The target is L-2,4-diaminobutyric acid acetyltransferase from Nocardia farcinica, an enzyme of ectoine biosynthesis. Its site pairs an alanine-rich hydrophobic patch with several arginines, on helices bordered by strands and loops.

Target sequence: MSLQTLSTPTAEPVEEPRPVEAPWQVSDRIGTALLRAPQLGDAAEIWRIAKDSRVLDTNSSYAYLLWCRDFPGTTVVAEVDGRAVGFVIGYLRPESPDTVFVWQVAVSPTERGRGTGTALIQKLLDRVAPHGVTALETTISPDNPASIAMFAAVARRRGAQLTKQPLFDAGVFPDEHAPEDLYRIAPIAQEIR

Starting minibinder, 92 residues: DFFAYLAGLNPEEAEEFMEEAVERLEEILDEMEEALEEGDDELFEELIDEFEEVDQHFAFVYFLNEPTPEINALKAQATEAWARFEELRARR

The predicted pose of the binder on its target:
């Protein structure tokens, strides 16, 4: 085996930030919403959903483009009639790759109350399970009980525990910002649905 | 709001809420099975929405309260209800 052939790009191997490759299934619907992988065209609608949520920090639209391109394996889009109506974005923690961190999850007002948020998180967990993920972390402000309820439901449905601890108090933010508590769902069993 | 109401329940009220929530989850499942058999797709979708809401209220109250043997029995019933819910949706 020559060094030149070994230096041939091995870009075809699966690696971070390549998509996590759990197969998409017939059961990838909840109600009328289809849960699917992101496309670059979703970034504008994801940005708008985050902006309209009033409880999420709105990132630059550029950040959502990067997530759709570079983190498709930890991004799930909910689609109705060809339009994104919900999303979850996150990443595998570099220092603890058995843990998926959920950065944002949001659902447009037209889809609220239908379980789409919990379904997005459940689909994310299914997609990362083949990579040995056994825990989910996220941060939630104390003034966002709907998100607390959502992650509590996911924990119970997975037979896992939800724990909470302080992480970022308001004083570490350079702007006015509520504190963010760390919520952790663990252990997540690989074969439980 | 309703989450503020739920967060304010004392332990006895929280257990009673969780008991009532489990009863409602089981009633919804029976209604979903009937709607499926009758081909009433609109009702079936409405029941899915209600099940998700009640289940999330249950999970929220469960998270906020100390686990006791009684509360853990209710958690087990809600978990079984969720499994039946998924089975009914898959039959759709």
């Amino acid at each position: 085996m020559s060094l030149q052939t070994l230096s041939t790009p091995t870009a075809e191997p699966v690696e971070e930030p390549r998509p996590v490759e759990a197969p998409w299934q017939v059961s990838d619907r909840i109600g009328t919403a289809l849960l699917r992988a992101p496309q670059l065209g979703d970034a504008a609608e994801i940005w708008r959903i985050a902006k309209d949520s009033r409880v999420l920090d709105t990132n630059s639209s550029y950040a959502y483009l990067l997530w759709c391109r570079d983190f498709p394996g930890t991004t799930v889009v909910a689609e109705v009639d060809g339009r994104a109506v919900g999303f979850v974005i996150g990443y595998l923690r570099p220092e603890s790759p058995d843990t998926v961190f959920v950065w944002q999850v949001a659902v447009s007002p037209t889809e609220r109350g239908r379980g789409t948020g919990t379904a997005l998180i459940q689909k994310l967990l299914d997609r990362v399970a083949p990579h040995g993920v056994t825990a989910l972390e996220t941060t939630i402000s104390p003034d966002n009980p709907a998100s607390i309820a959502m992650f509590a439901a996911v924990a119970r449905r997975r037979g896992a525990q939800l724990t909470k601890q302080p992480l970022f108090d308001a004083g570490v933010f350079p702007d006015e910002h509520a504190p963010e508590d760390l919520y952790r769902i663990a252990p997540i069993a690989q074969e439980i649905r | 709001d309703f989450f503020a109401y739920l967060a304010g329940l004392n332990p006895e009220e929280a257990e009673e809420f969780m008991e009532e929530a489990v009863e409602r989850l089981e009633e919804i499942l029976d209604e979903m099975e009937e709607a499926l058999e009758e081909g009433d797709d609109e009702l079936f979708e409405e029941l899915i929405d209600e099940f998700e809401e009640v289940d999330q209220h249950f999970a929220f109250v469960y998270f906020l309260n100390e686990p006791t043997p009684e509360i853990n029995a209710l958690k087990a019933q809600a978990t079984e209800a969720w499994a039946r819910f998924e089975e009914l949706r898959a039959r759709r």

At the outset, the binder's Phe3, Ala59, Phe60 and Phe63 cover the patch, while its Asp49, Glu52 and Asp55 pair with the arginines. Each mutant is compared with the parent, the best design so far, and residues belong to the binder unless marked as the target's. All structures and outcomes here are computed rather than measured, so real binding may differ.

Is the Glu52→Asp/Phe63→Leu mutant worth pursuing for binding?

Result: No, it is predicted to bind far worse. In helix 3, Phe63 lies against target Ile148, Leu162 and Tyr183, but the smaller leucine reaches only target Leu162. Asp52 keeps the salt bridge to target Arg157 while losing contact with target Arg114 and Gly115. Reduced hydrophobic coverage is a plausible cause, though this mutant cannot separate the two mutations.

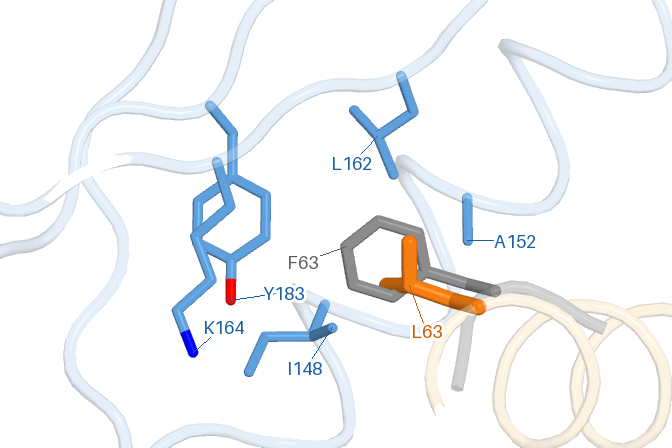
Phe63→Leu near target Ile148, Leu162 and Tyr183, with the old side chain gray, the new one orange and target residues blue. The close-ups each come from a single predicted structure, whose polar contacts are dashed; the text counts only contacts that most of the models share.

Would Phe3→Tyr/Arg89→Ile disrupt binding to the target?

Result: No, it enhances predicted binding, and this mutant becomes the parent. Tyr3 in helix 1 rests on target Pro145, Ala146 and Ala149, as phenylalanine does. In helix 4, Arg89 grazes target Ile30, whereas Ile89 has no lasting contact. Elsewhere, Gln56 settles onto target Ala149 and Met150, and Glu52 trades its salt bridge with target Arg157 for a backbone hydrogen bond. Neither mutation's own contacts explain the gain.

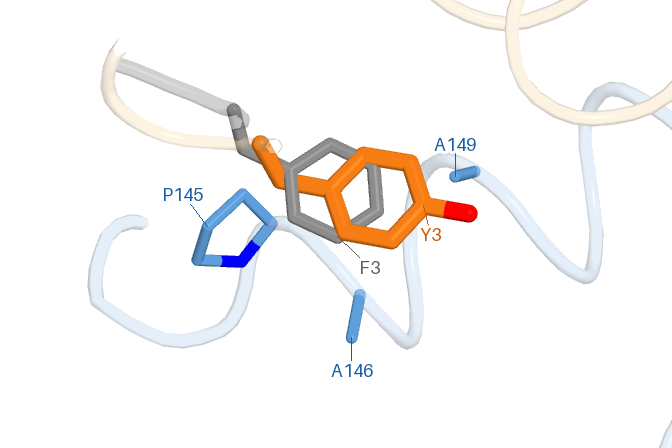
Phe3→Tyr beside target Pro145, Ala146 and Ala149.

Would Glu45→Asn/Ile89→Arg hurt the binder's grip on the target?

Result: Yes, it is expected to weaken binding. Glu45 in helix 3 has no stable partner, and the neutral Asn45 only brushes target Gly31 and Thr32. Arg89 skims target Arg29 and Ile30, while Gln56 leaves target Ala149 and Met150. Bringing two arginines together may be unfavorable, but either mutation could be responsible.

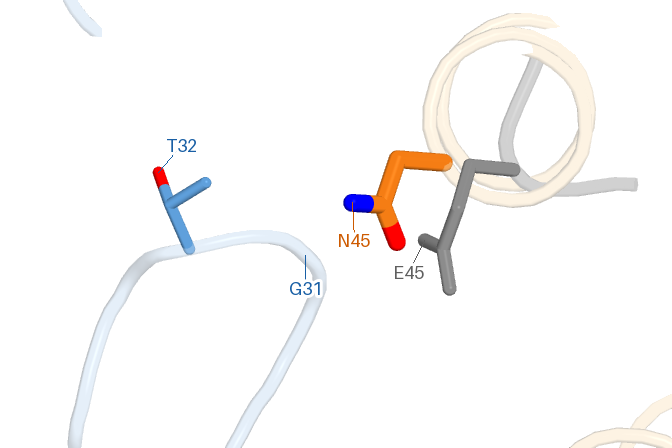
Glu45→Asn beside target Gly31 and Thr32.

Is Glu52→Asp/Ile89→Arg worth taking further?

Result: Not for binding, which is predicted to stay about the same. In place of a backbone hydrogen bond to target Arg157, Asp52 forms a salt bridge with it, touches target Gly115 and hydrogen-bonds to target Thr118. Arg89 again barely reaches the target, and Gln56 shifts off the hydrophobic patch. Gains and losses may cancel.

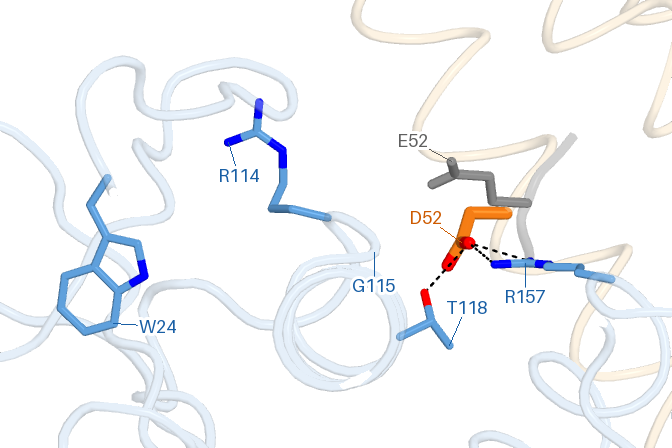
Glu52→Asp among target Gly115, Thr118 and Arg157.

Would Trp82→Tyr/Ile89→Ala disrupt binding?

Result: Yes, modelled binding suffers. Either ring at position 82, in helix 4, lies against target Arg157, and neither Ile89 nor Ala89 holds a target contact. Gln56 loses target Ala149 and Met150. The larger isoleucine might support the binder's own structure, but the mutated residues' contacts leave the loss unexplained.

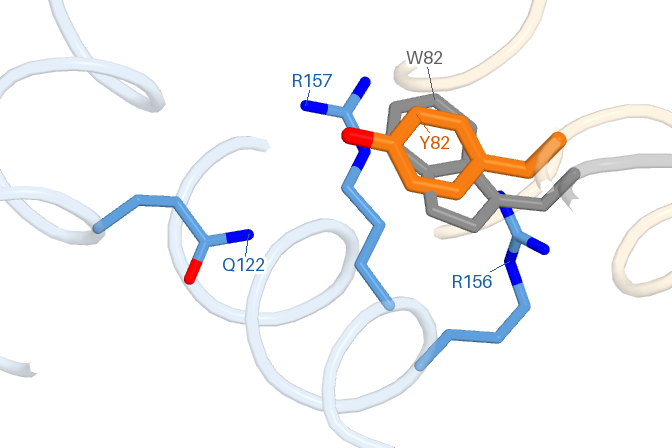
Trp82→Tyr near target Gln122, Arg156 and Arg157.

Would Asp55→Tyr loosen the binder's grip?

Result: Yes, predicted binding is far weaker. Asp55 in helix 3 forms salt bridges with both target Arg156 and Arg157. Tyrosine removes the charge and adds a bulky ring, and the binder can no longer be placed reliably. This single mutation suggests that a compact acid here anchors the interface.

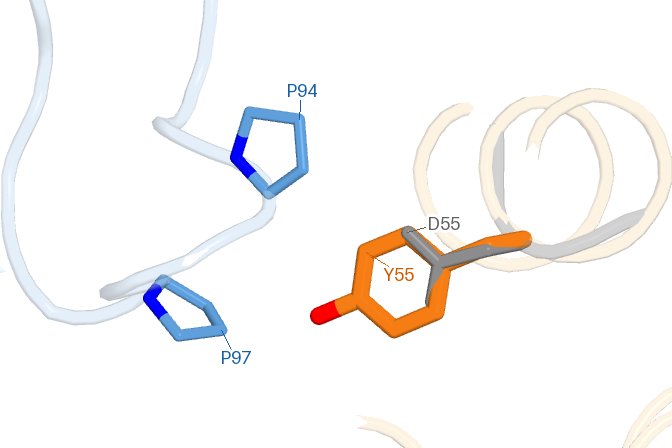
Asp55→Tyr with target Pro94 and Pro97, the parent overlaid on the mutant's pose.

Is the Glu45→Asp/Trp82→Tyr mutant worth pursuing?

Result: Not for binding; the prediction hardly changes. Asp45 keeps the negative charge and makes only glancing contact with target Ile30 and Arg114, while Tyr82 takes over tryptophan's place against target Arg157. Both mutations conserve side-chain character, which may be why they are tolerated.

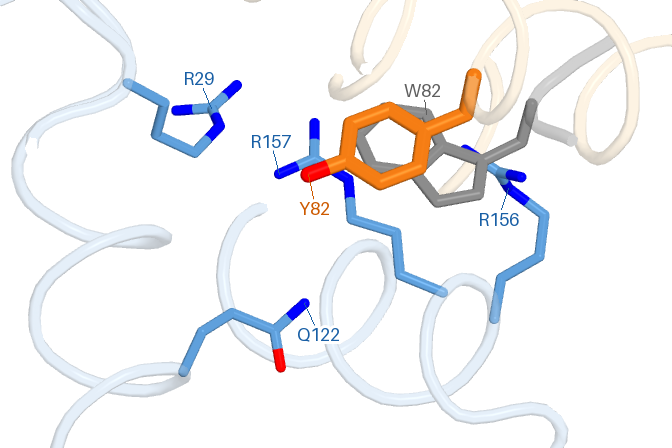
Trp82→Tyr with target Arg29, Gln122, Arg156 and Arg157.

Would Trp82→Tyr alone disrupt binding?

Result: No, computed binding looks undisturbed, and the parent stays. Either aromatic face seems to suit the flat guanidinium group of target Arg157. This points to Ile89→Ala as the likely liability in the earlier pair. Gln56 loses target Ala149 and Met150 here too, so that loss need not be costly.

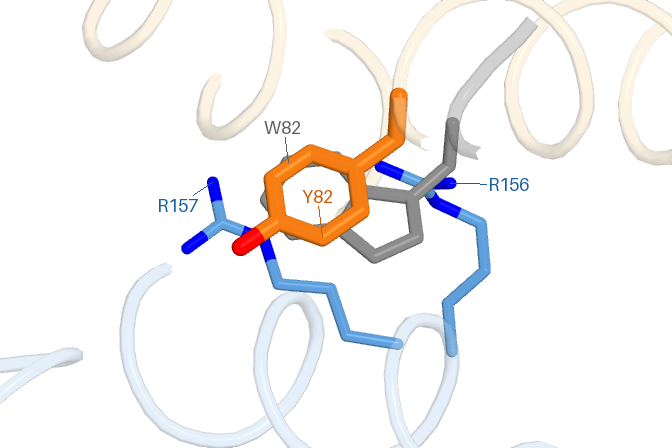
Trp82→Tyr beside target Arg156 and Arg157.

Would Phe58→Lys/Phe63→Tyr hurt the binder's hold on the target?

Result: Yes, it is expected to weaken binding greatly. In the parent's helix 3, Phe58 leans on target Arg156 and Phe63 on target Ile148, Leu162 and Tyr183; the mutant has no dependable bound arrangement. Lysine may repel the arginine, and tyrosine's hydroxyl may fit poorly among hydrophobic neighbors, but their effects cannot be separated.

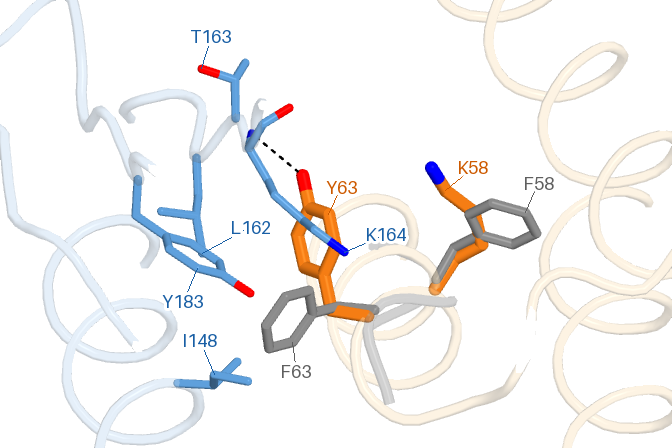
Phe58→Lys/Phe63→Tyr with target Ile148, Leu162 and Tyr183, the parent overlaid on the mutant's pose.

Is Tyr3→Phe/Tyr5→Lys worth pursuing for binding?

Result: No, it is predicted to bind worse. Phe3 covers target Pro145, Ala146 and Ala149 just as Tyr3 does, and position 5 has no persistent target contact either way. These contacts do not explain the decline, which could reflect the missing hydroxyl at position 3 or a change in how helix 1 sits.

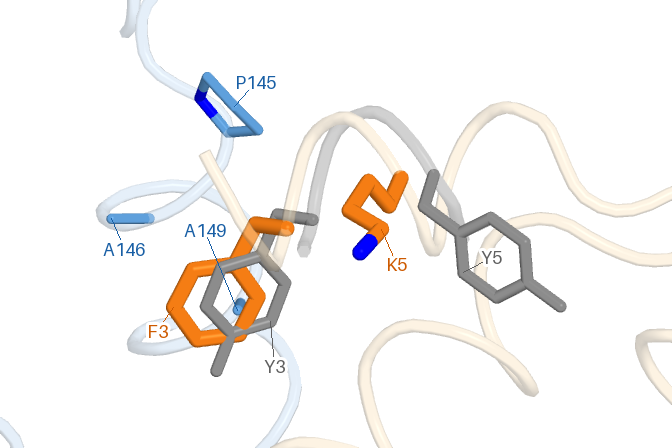
Tyr3→Phe/Tyr5→Lys with target Pro145, Ala146 and Ala149.

Would Asp49→Gly/Trp82→Tyr disrupt binding to the target?

Result: No, modelled binding improves, and this mutant becomes the parent. Gly49 in helix 3 gives up aspartate's salt bridge to target Arg114, barely meeting that loop, while Tyr82 stays against target Arg157. The binder shifts, bringing Glu45 onto target Gly31 and letting Glu52 hydrogen-bond to target Thr118. Since Trp82→Tyr alone is neutral, removing the side chain at 49 probably permits a better fit, perhaps together with Tyr82.

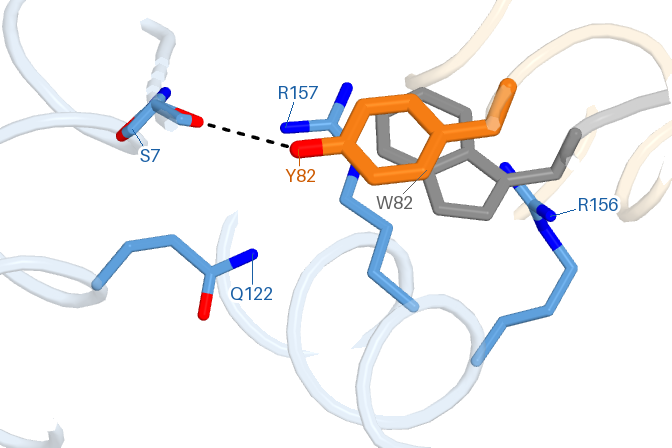
Trp82→Tyr among target Ser7, Gln122, Arg156 and Arg157.

Would Glu87→Asn hurt the binder's grip?

Result: No, binding is expected to hold steady, and the parent is kept. Neither side chain at this helix 4 position engages the target consistently, so its charge seems dispensable. A new salt bridge between neighboring Glu86 and target Arg193 brings no evident benefit.

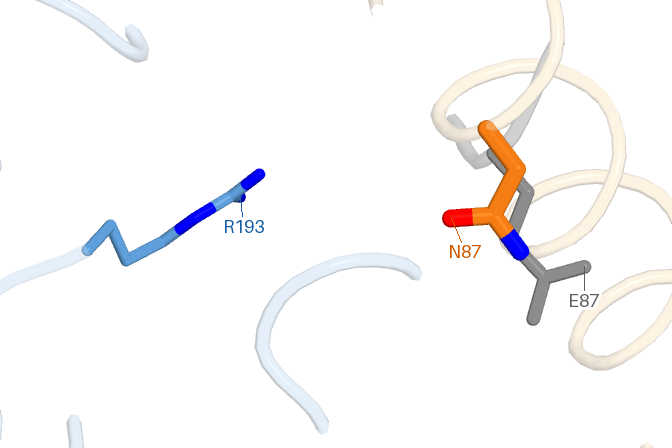
Glu87→Asn with target Arg193.

Is the Tyr82→Trp/Glu86→Ser mutant worth taking further?

Result: No, its computed binding is worse. Trp82 still lies on target Arg157, and neither Glu86 nor Ser86 has a steady partner on the target, although Gln56 loses target Met150. The shifted binder may prefer the smaller ring, or serine may make helix 4 less stable; the contacts do not decide.

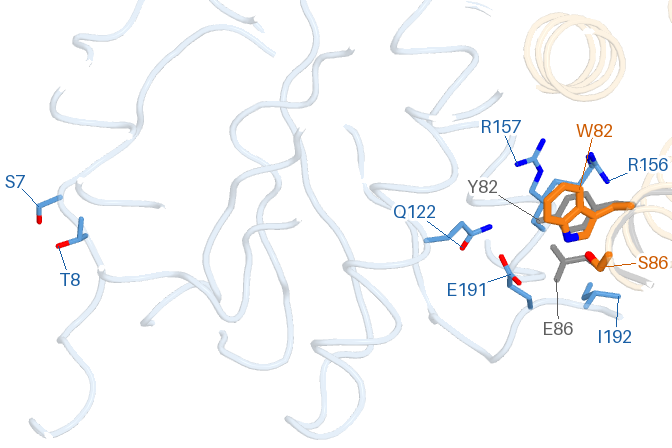
Tyr82→Trp/Glu86→Ser with target Gln122, Arg156, Arg157 and Ile192.

Would Ile48→Gln/Phe60→Tyr disrupt binding?

Result: No, predicted binding is about the same, and neither mutation is kept. In helix 3, Ile48 rests against target Ile30, which the polar Gln48 only brushes. Tyr60 preserves phenylalanine's contacts with target Pro145, Ile148 and Ala149, suggesting that the ring does the work and there is room for a hydroxyl.

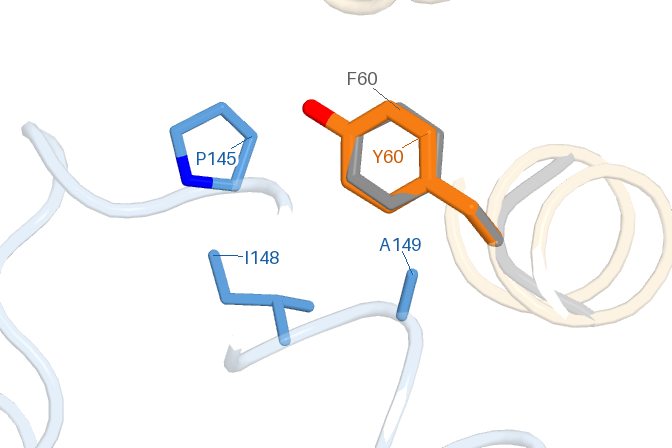
Phe60→Tyr beside target Pro145, Ile148 and Ala149.

Would Glu52→Asp alone hurt the binder's grip on the target?

Result: No, it slightly improves predicted binding and is carried forward. Asp52 retains glutamate's contact with target Gly115, hydrogen bond to target Thr118 and salt bridge with target Arg157, and now also nestles against that threonine. Tyr82 gains a hydrogen bond to target Gln122. The shorter acid may fit more snugly. This also casts suspicion on Phe63→Leu in the first mutant, although the parent differs.

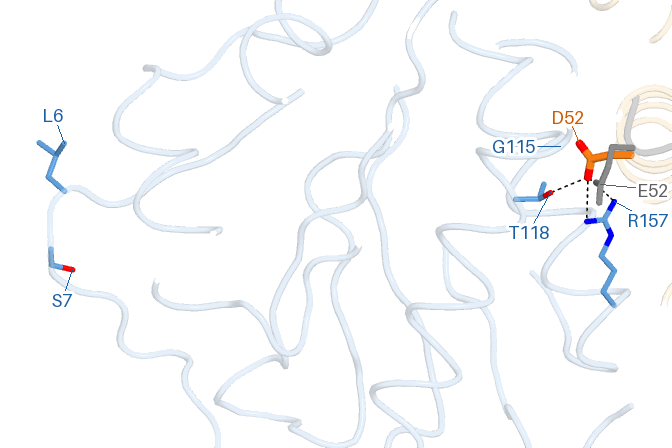
Glu52→Asp beside target Gly115, Thr118 and Arg157.

This last mutant is the best overall, carrying Phe3→Tyr/Asp49→Gly/Glu52→Asp/Trp82→Tyr/Arg89→Ile. It is predicted to bind far better than the starting design, with a confidently modelled interface.

Final sequence: DFYAYLAGLNPEEAEEFMEEAVERLEEILDEMEEALEEGDDELFEELIGEFDEVDQHFAFVYFLNEPTPEINALKAQATEAYARFEELIARR

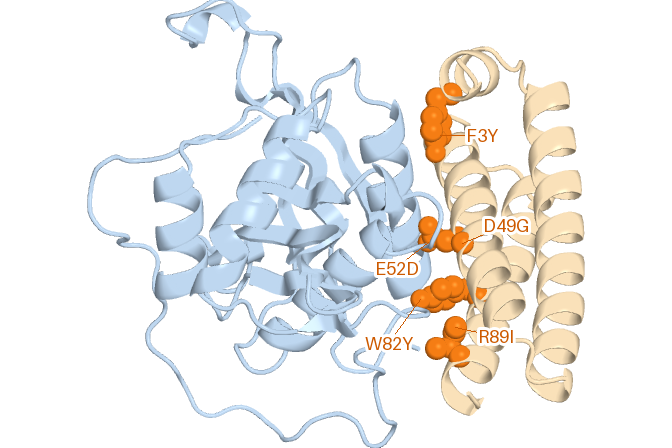
The final complex, with the target pale blue, the binder pale orange and side chains that differ from the start as orange spheres.

What, then, does this target want from a binder? The predictions favor short acids at positions 52 and 55 of helix 3, both pairing with target Arg157 and the latter also with target Arg156. They favor aromatic rings over the hydrophobic patch: Tyr3, phenylalanine or tyrosine at 60, and Phe63. Another ring belongs at 82 against target Arg157, where tyrosine can also reach target Gln122. Glycine at 49 and isoleucine at 89 appear helpful despite little direct contact, so even a salt bridge like that of Asp49 can be worth giving up.

Above all, the predictions argue against replacing Asp55 with a bulky neutral residue. Less certainly, because the evidence comes from paired mutations, they discourage leucine or tyrosine at 63, lysine at 58, and alanine or arginine at 89.